Interviewer: A phenylalanine on a loop stands out in this mostly helical site on the target, a DUF721 domain-containing protein from Chlamydiota. The starting design is a 71-residue minibinder.

The target sequence is: MSKPYSRTSRSYDGTEVTSHHINDLLPNVLSKIGKAYEQRSDLILAMWPIIIGPKLSALTQAVSFSSGVLVVKVKNSTLYSLLSQNDKPRLLSQLRQKFPRVEIKTILFRIG

The starting binder is: SNSNYYFPPEIQELLREIRAMLREMRRNLSPEQMRRSYERMRRGVRRISPEAAERLREIYEEELRIKLAEQ

This is the structural model for those sequences.
């Protein structure tokens, strides 16, 4: 059974104790910023209404972005078919234009 | 705002990108759609930096104010 040590013993003048615990926030924040900047997953999800347009935004929901795949739920099967068959290349192009440094492999539409 | 925030360069770039996104949302989405997209962005940014998430809130509120004034 593992027991991580996380107790802060003392924190007066930036001694070693501060640097050993979660109080190493600046380096950890910078690492997380770099990863989030490269991943952009929450930003990609947030931009879906712009990509799909205000009308169709109410009928779709960007659910996740992982490993280059944007998953979008679509409320009805007719819209699912239209998006999957007719609009995917255009939507991918628009996403890649907005996020040129992110690898966006495809959009996976699901009925739901 | 005219505050002199000093963020690491990666956070500064992120905030510039987010400002551009929020301006596009202001031009193209309803206030409710803009708010929902903002909340998604804020969740992501807050996990990285609570200070940057506060700056993001200021940017969002300014863009929303501009949008409401355009009506």
């Amino acid at each position: 059974m593992s027991k991580p040590y996380s107790r802060t013993s003392r924190s007066y003048d930036g001694t070693e104790v501060t640097s050993h615990h979660i109080n190493d926030l600046l380096p950890n924040v910078l690492s997380k910023i770099g990863k989030a900047y490269e991943q952009r997953s929450d930003l990609i999800l947030a931009m879906w209404p712009i990509i799909i347009g205000p009308k169709l935004s109410a009928l779709t929901q960007a659910v996740s972005f992982s490993s280059g795949v944007l998953v979008v739920k679509v409320k009805n099967s007719t819209l699912y078919s239209l998006l999957s068959q007719n609009d995917k290349p255009r939507l991918l192009s628009q996403l890649r234009q907005k996020f040129p440094r992110v690898e966006i492999k495809t959009i996976l539409f699901r009925i739901g | 705002s005219n505050s002199n925030y000093y963020f690491p360069p990666e956070i500064q770039e992120l905030l510039r990108e987010i400002r551009a996104m929020l301006r596009e949302m202001r031009r193209n989405l309803s206030p409710e759609q803009m708010r929902r997209s903002y909340e998604r962005m804020r969740r992501g940014v807050r996990r990285i930096s609570p200070e940057a998430a506060e700056r993001l809130r200021e940017i969002y509120e300014e863009e929303l104010r501009i949008k409401l004034a355009e009506q």

How should we read the comparisons?

Designer: The structures are models, so every effect on binding is a prediction and none is a measurement. Each mutant is made from the running best and compared with it. We begin with the starting design, which has no reliably modelled position on the target.

Interviewer: What happens with arginine 40 to isoleucine, in the binder's second helix?

Designer: Predicted binding is weaker. A long, charged side chain becomes a branched hydrophobic one, but neither version docks convincingly, so there are no trustworthy contacts to compare.

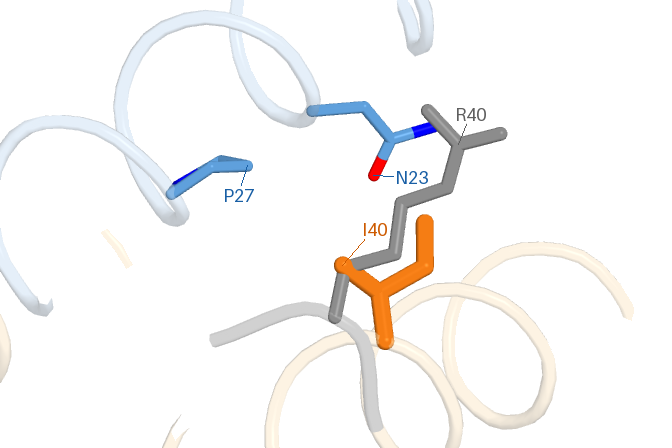
Arginine 40 to isoleucine near target Asn23 and Pro27, with the old binder overlaid on the new pose, the old side chain gray, the new one orange and target residues blue. In every panel, a dashed line is a polar contact in that particular model; the text follows the consensus of the predictions, so the two can differ.

Interviewer: And glutamate 17 to glutamine with arginine 47 to phenylalanine?

Designer: The pair underperforms in silico. It removes a negative charge from the first helix and replaces a positive one in the second with an aromatic ring. The binder's placement stays uncertain, leaving the result unexplained.

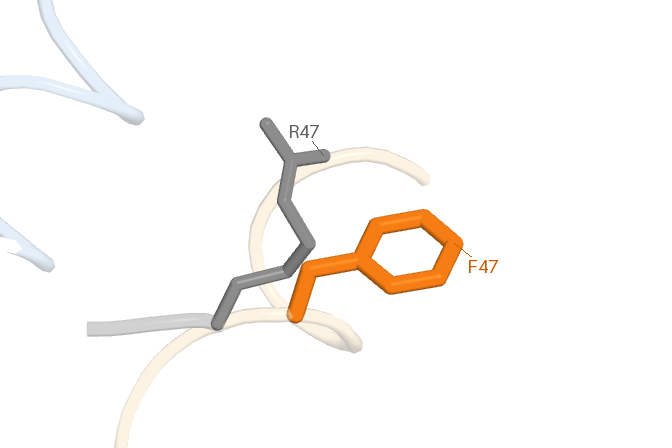
Arginine 47 to phenylalanine, with no target residue close enough to draw.

Interviewer: What about glutamate 13 to glutamine and glutamate 24 to alanine?

Designer: Together they are predicted to impair binding. The first helix loses two acidic groups, and no dependable interface emerges to show whether either matters.

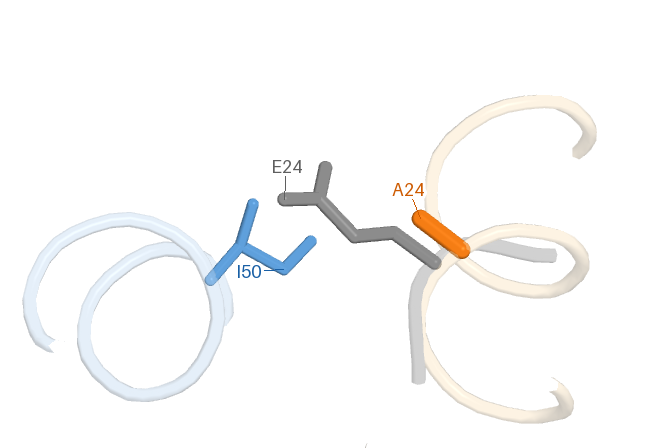
Glutamate 24 to alanine, shown with target Ile50.

Interviewer: Suppose isoleucine 18 to leucine accompanies arginine 40 to isoleucine.

Designer: Predicted affinity is lower. Leucine keeps position 18 in the first helix hydrophobic while moving the side chain's branch point. As with Ile40 alone, the binder finds no settled position.

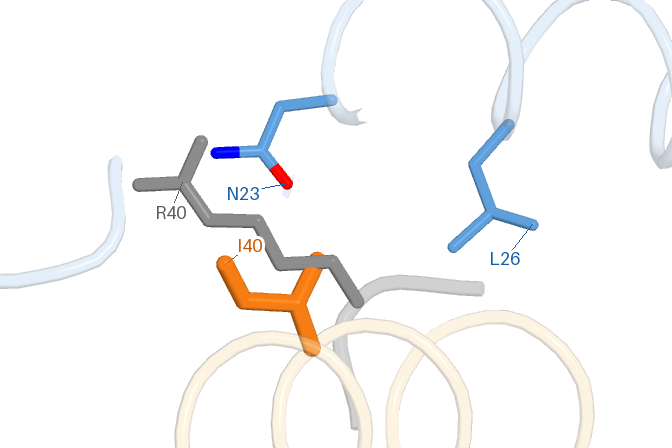
Arginine 40 to isoleucine, shown with target Asn23 and Leu26.

Interviewer: How do glutamate 17 to lysine and asparagine 28 to glutamate fare?

Designer: The combination is predicted to be harmful. It reverses one charge on the first helix and adds another near its end. With the docking still doubtful, I can't separate their effects.

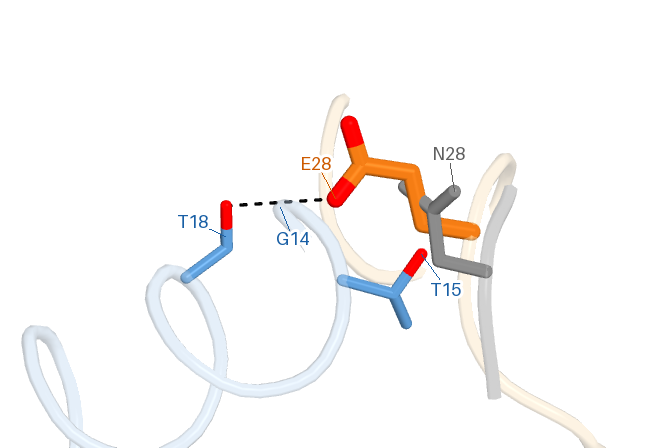
Asparagine 28 to glutamate, shown with target Gly14, Thr15 and Thr18.

Interviewer: What does serine 37 to valine do?

Designer: It is predicted to impair binding. Valine removes a hydroxyl from the second helix and adds hydrophobic bulk, but the model is too uncertain to tie that to any contact.

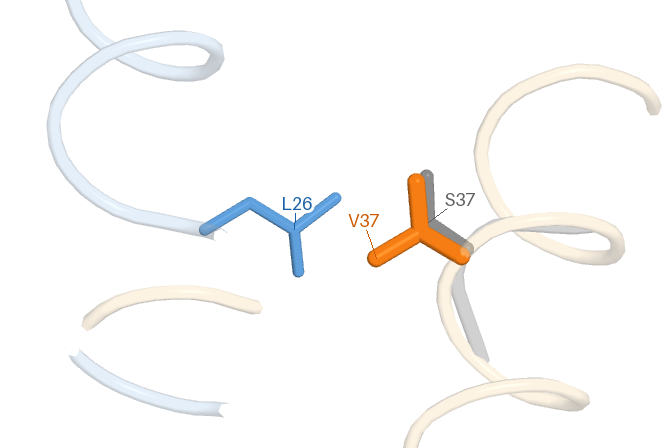
Serine 37 to valine, shown with target Leu26.

Interviewer: And serine 37 to histidine with isoleucine 48 to leucine?

Designer: This mutant underperforms in silico. The second helix gains a polar ring and a reshaped hydrophobic side chain, yet still has no clear place on the target.

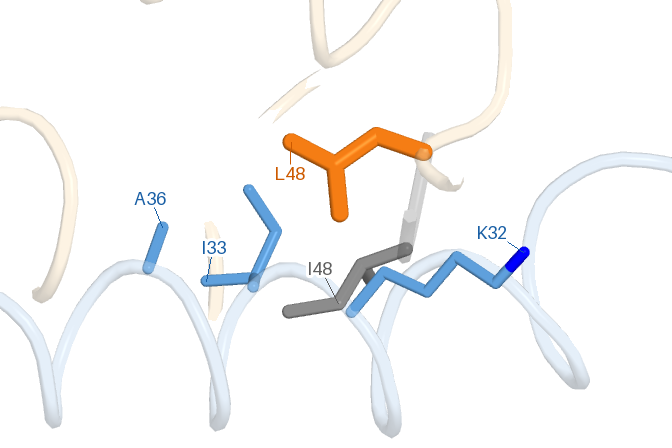
Isoleucine 48 to leucine, shown with target Lys32, Ile33 and Ala36.

Interviewer: Take leucine 14 to methionine and leucine 29 to methionine.

Designer: Predicted binding is weaker. Both positions, one in the first helix and one in the following loop, stay hydrophobic and become more flexible. No credible pose appears to explain the decline.

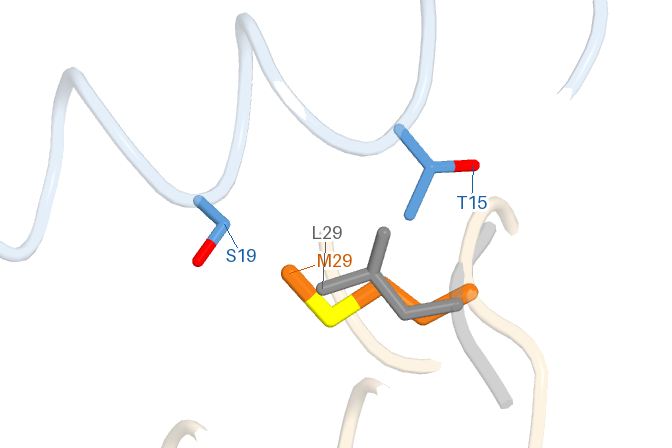
Leucine 29 to methionine, shown with target Thr15 and Ser19.

Interviewer: What about serine 37 to asparagine with arginine 40 to isoleucine?

Designer: Predicted affinity is lower. These residues sit about a helical turn apart. Pairing a polar amide with the isoleucine leaves the binder's placement unresolved, so the starting design remains the running best.

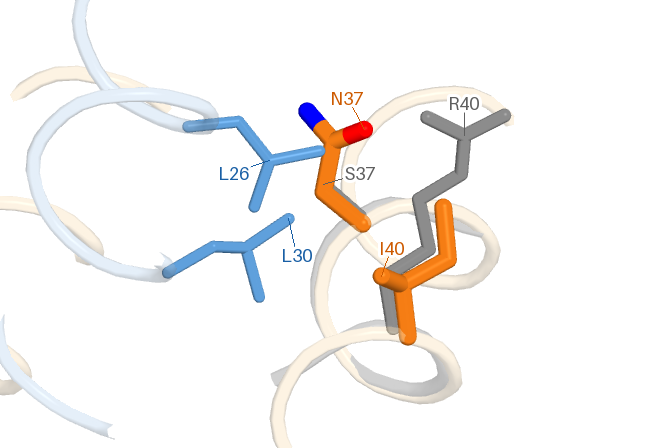
Serine 37 to asparagine and arginine 40 to isoleucine, shown with target Leu26 and Leu30.

Interviewer: How about glutamate 17 to phenylalanine with arginine 40 to valine?

Designer: Predicted binding is much stronger, and both substitutions enter the running best. The binder now has a well-defined pose. Its Phe17 rests against target Leu43 and Phe99, the loop phenylalanine, while its Val40 meets target Asp42 and Ala46.

An aromatic ring plausibly suits that hydrophobic patch better than a carboxylate, which is costly to bury, and compact valine may fit well beside the small alanine. Neither substitution appears alone, though. Since the similar isoleucine at 40 underperforms in silico in other mutants, I can't say that simply making that position hydrophobic is enough.

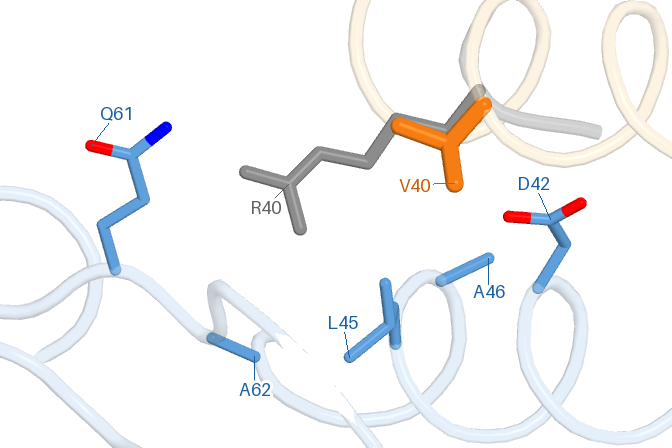
Arginine 40 to valine, shown with target Asp42, Leu45 and Ala46.

Interviewer: From there, what do isoleucine 18 to leucine and glutamate 24 to aspartate do?

Designer: They are predicted to impair binding severely. In the running best, binder Ile18 touches target Leu43, while binder Glu24 lies against target Ile50 and forms a salt bridge with target Lys98. The mutant loses its reliable pose. Both substitutions preserve chemical character, which suggests that shape or reach matters at one or both positions.

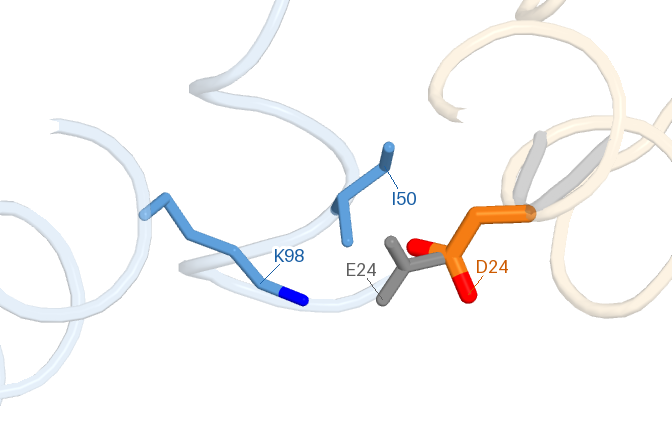
Glutamate 24 to aspartate, overlaid on the earlier pose with target Ile50 and Lys98.

Interviewer: And methionine 25 to glutamate with isoleucine 48 to aspartate?

Designer: Predicted affinity is far lower. Binder Met25, in the first helix, normally covers target Ala46 and Ile50, and binder Ile48 leans on target Lys35 and Gln39. With acids at both positions, the docking becomes uncertain. The likely cost is putting charge where hydrophobic side chains make contact, though either substitution could dominate.

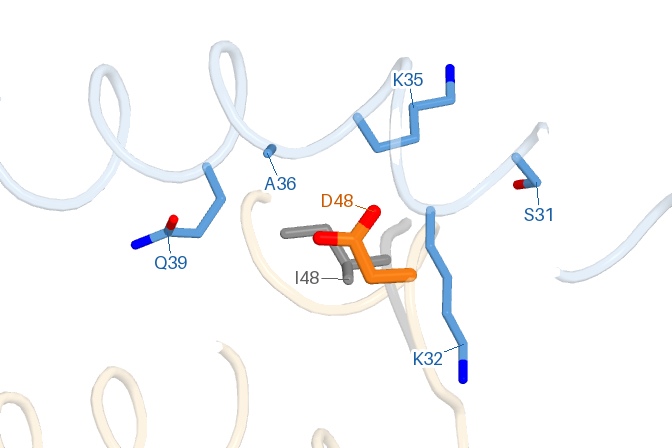
Isoleucine 48 to aspartate, overlaid on the earlier pose with target Lys32, Lys35 and Gln39.

Interviewer: What happens with leucine 14 to arginine and glycine 44 to phenylalanine?

Designer: The mutant underperforms in silico. Binder Leu14 touches target Gln39, whereas Arg14 has no lasting partner. In the second helix, Gly44 makes a backbone hydrogen bond to target Asp42, while Phe44 instead presses against Asp42 and Leu45.

The pose shifts, and binder Val40 also reaches target Leu45. However, binder Arg43 and Arg47 lose their salt bridges to target Asp42, and binder Ile48 leaves target Lys35. The added packing apparently fails to repay those losses.

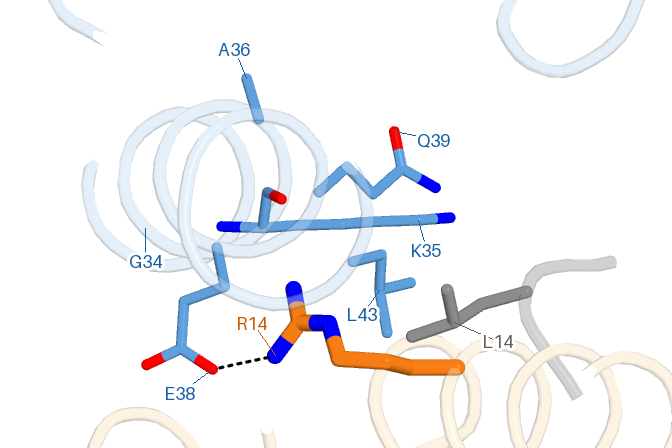
Leucine 14 to arginine, shown with target Lys35, Glu38, Gln39 and Leu43.

Interviewer: Consider leucine 14 to glutamine with serine 37 to glutamate.

Designer: Predicted binding is much weaker. Binder Ser37 sits against target Ala46 and hydrogen bonds to its backbone. Glutamate is larger and cannot donate that bond in its charged form, while glutamine makes position 14 polar beside target Gln39. Either could explain why the pose is no longer dependable.

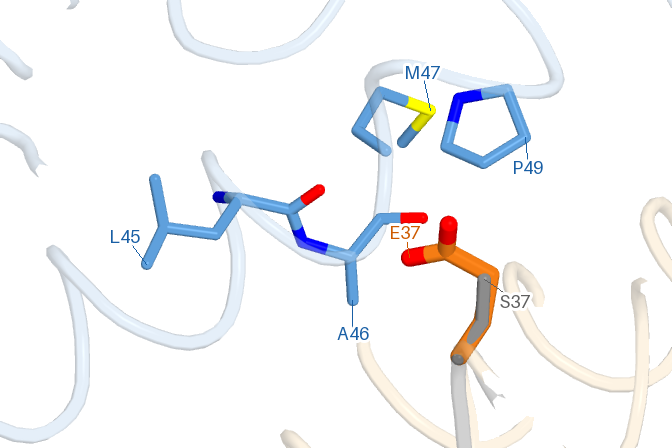
Serine 37 to glutamate, overlaid on the earlier pose with target Leu45, Ala46 and Pro49.

Interviewer: What about serine 37 to arginine alone?

Designer: It is predicted to be very harmful, and here a single substitution is responsible. The binder loses its defined position, including the serine's close approach to target Ala46. Arginine can donate hydrogen bonds, so I suspect it is too large for this spot. Every replacement tried at 37 is bigger than serine, and all those mutants underperform in silico, although the early ones offer no reliable structure to check.

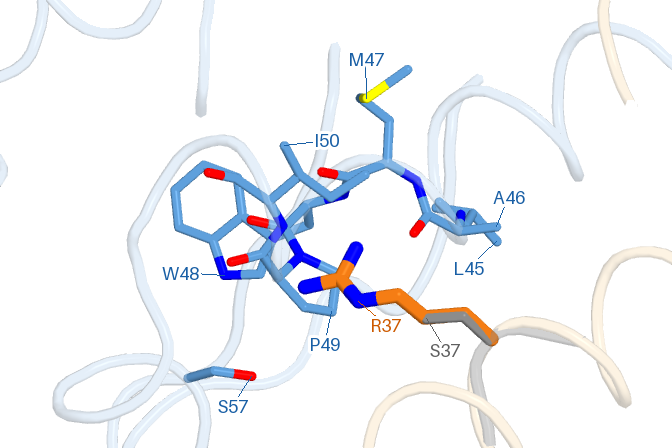
Serine 37 to arginine, overlaid on the earlier pose with target Ala46, Met47 and Pro49.

Interviewer: How does asparagine 28 to glutamate fare by itself?

Designer: It outperforms the running best in silico and is carried forward. Binder Asn28 only grazes target Pro54, whereas Glu28 lies against target Ile50. The pose shifts, and binder Ile48 loses contact with target Lys35.

No salt bridge appears for Glu28, so its longer carbon stem may be what helps. The earlier mutant containing it also has Lys17 and lacks Phe17 and Val40, so any benefit seems to depend on the surrounding design.

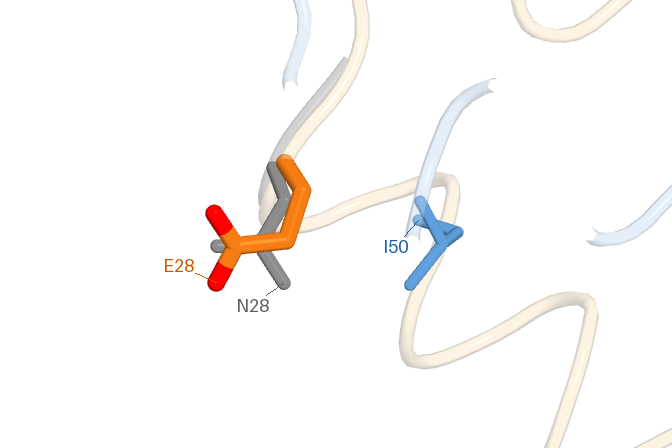
Asparagine 28 to glutamate beside target Ile50, with the old binder overlaid on the new pose.

Interviewer: And phenylalanine 7 to leucine with glutamate 10 to glutamine?

Designer: The pair is predicted to improve binding, and both substitutions join the running best. Binder position 7, in a loop, has no persistent target contact with either side chain. In the first helix, Glu10 touches target Val29, while Gln10 meets target Ile33 as the pose shifts. A neutral amide may sit more comfortably beside those hydrophobic residues, but its effect can't be separated from the leucine's.

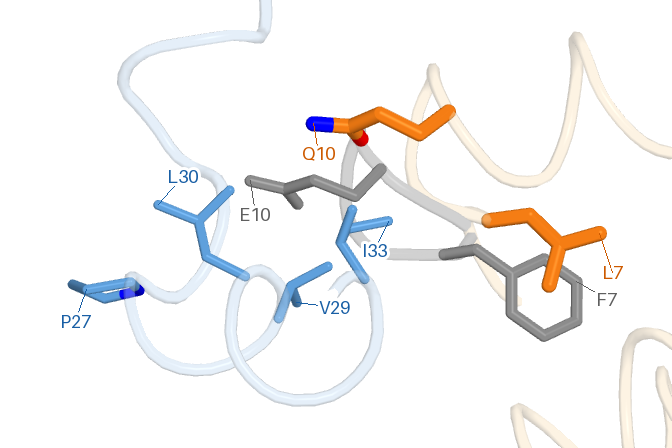
Glutamate 10 to glutamine and phenylalanine 7 to leucine, shown with target Pro27, Val29, Leu30 and Ile33.

Interviewer: What about leucine 7 to phenylalanine with lysine 67 to tyrosine?

Designer: Predicted affinity is far lower. Neither binder position 7 nor position 67, in the third helix, holds a steady contact with the target before or after, so the contacts don't explain it. An effect on the binder's own fold is possible, but this doesn't isolate the return to phenylalanine.

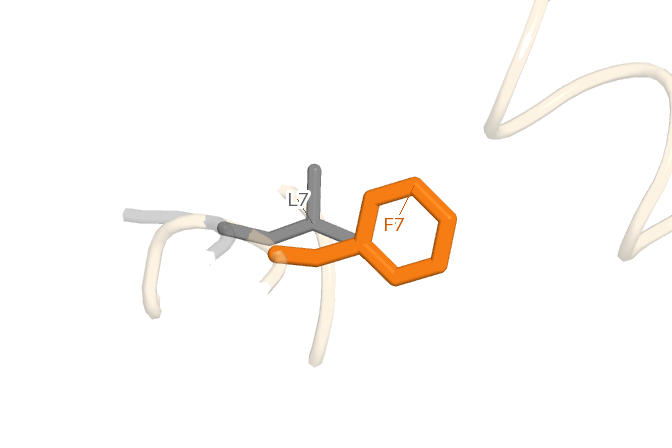
Leucine 7 to phenylalanine, with no target residue close enough to draw.

Interviewer: And glutamate 24 to aspartate with glycine 44 to serine?

Designer: This mutant underperforms by a wide margin in silico. Binder Asp24 keeps the salt bridge to target Lys98 but loses the glutamate's contact with target Ile50. Binder Gly44, which by now only brushes target Gln39 and Asp42, gives way to a serine resting against Asp42, and the pose shifts.

Keeping the charge pair is evidently not enough. The shorter acid may cost useful packing, or a side chain at 44 may displace the helix. Both readings fit the earlier mutants at these positions.

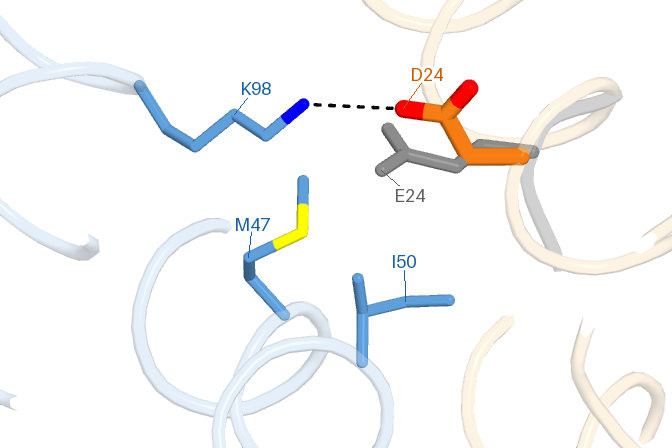
Glutamate 24 to aspartate, shown with target Met47, Ile50 and Lys98.

Interviewer: Which design comes out best overall?

Designer: The one carrying Leu7, Gln10, Phe17, Glu28 and Val40. Its predicted binding is much stronger than the starting design's, and its interface is modelled with confidence.

Its sequence is: SNSNYYLPPQIQELLRFIRAMLREMRRELSPEQMRRSYEVMRRGVRRISPEAAERLREIYEEELRIKLAEQ

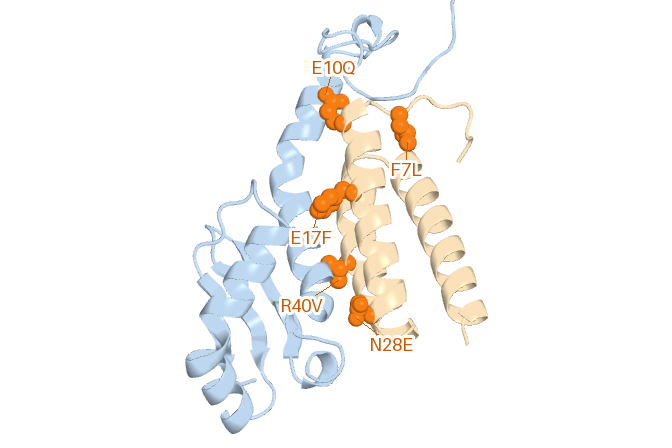
The final complex, with the target pale blue, the binder pale orange and side chains that differ from the start as orange spheres.

Interviewer: So what does this target want from a binder?

Designer: The predictions favor two helices presenting a hydrophobic face with polar edges. An aromatic at binder position 17 covers target Leu43 and Phe99. Binder Ile18, Met21, Met25 and Met41 extend that cover across target Leu43, Ala46, Met47 and Ile50, and binder Leu29 reaches target Pro49, Ile50 and Pro54. Near target Ala46, the preference appears to be for compact side chains: a hydrogen-bonding serine at 37 and valine at 40.

At the edges, the models favor glutamates at binder positions 24 and 28, long enough to lie against target Ile50, with Glu24 also pairing with target Lys98. Binder Arg43 and Arg47 complement target Asp42, and Arg47 also reaches target Glu38. Binder Gln10 meets target Ile33, binder Gln33 hydrogen bonds to the backbone of target Pro54, and binder Leu14, Val45 and Ile48 gather around target Gln39. Several of these positions are never varied, so their support is structural only.

The clearest thing to avoid is bulk at binder position 37. With less certainty, because the substitutions come in pairs, the predictions also favor keeping glycine at 44, leaving the acid at 24 unshortened, and keeping polar or charged side chains out of positions 14, 25 and 48.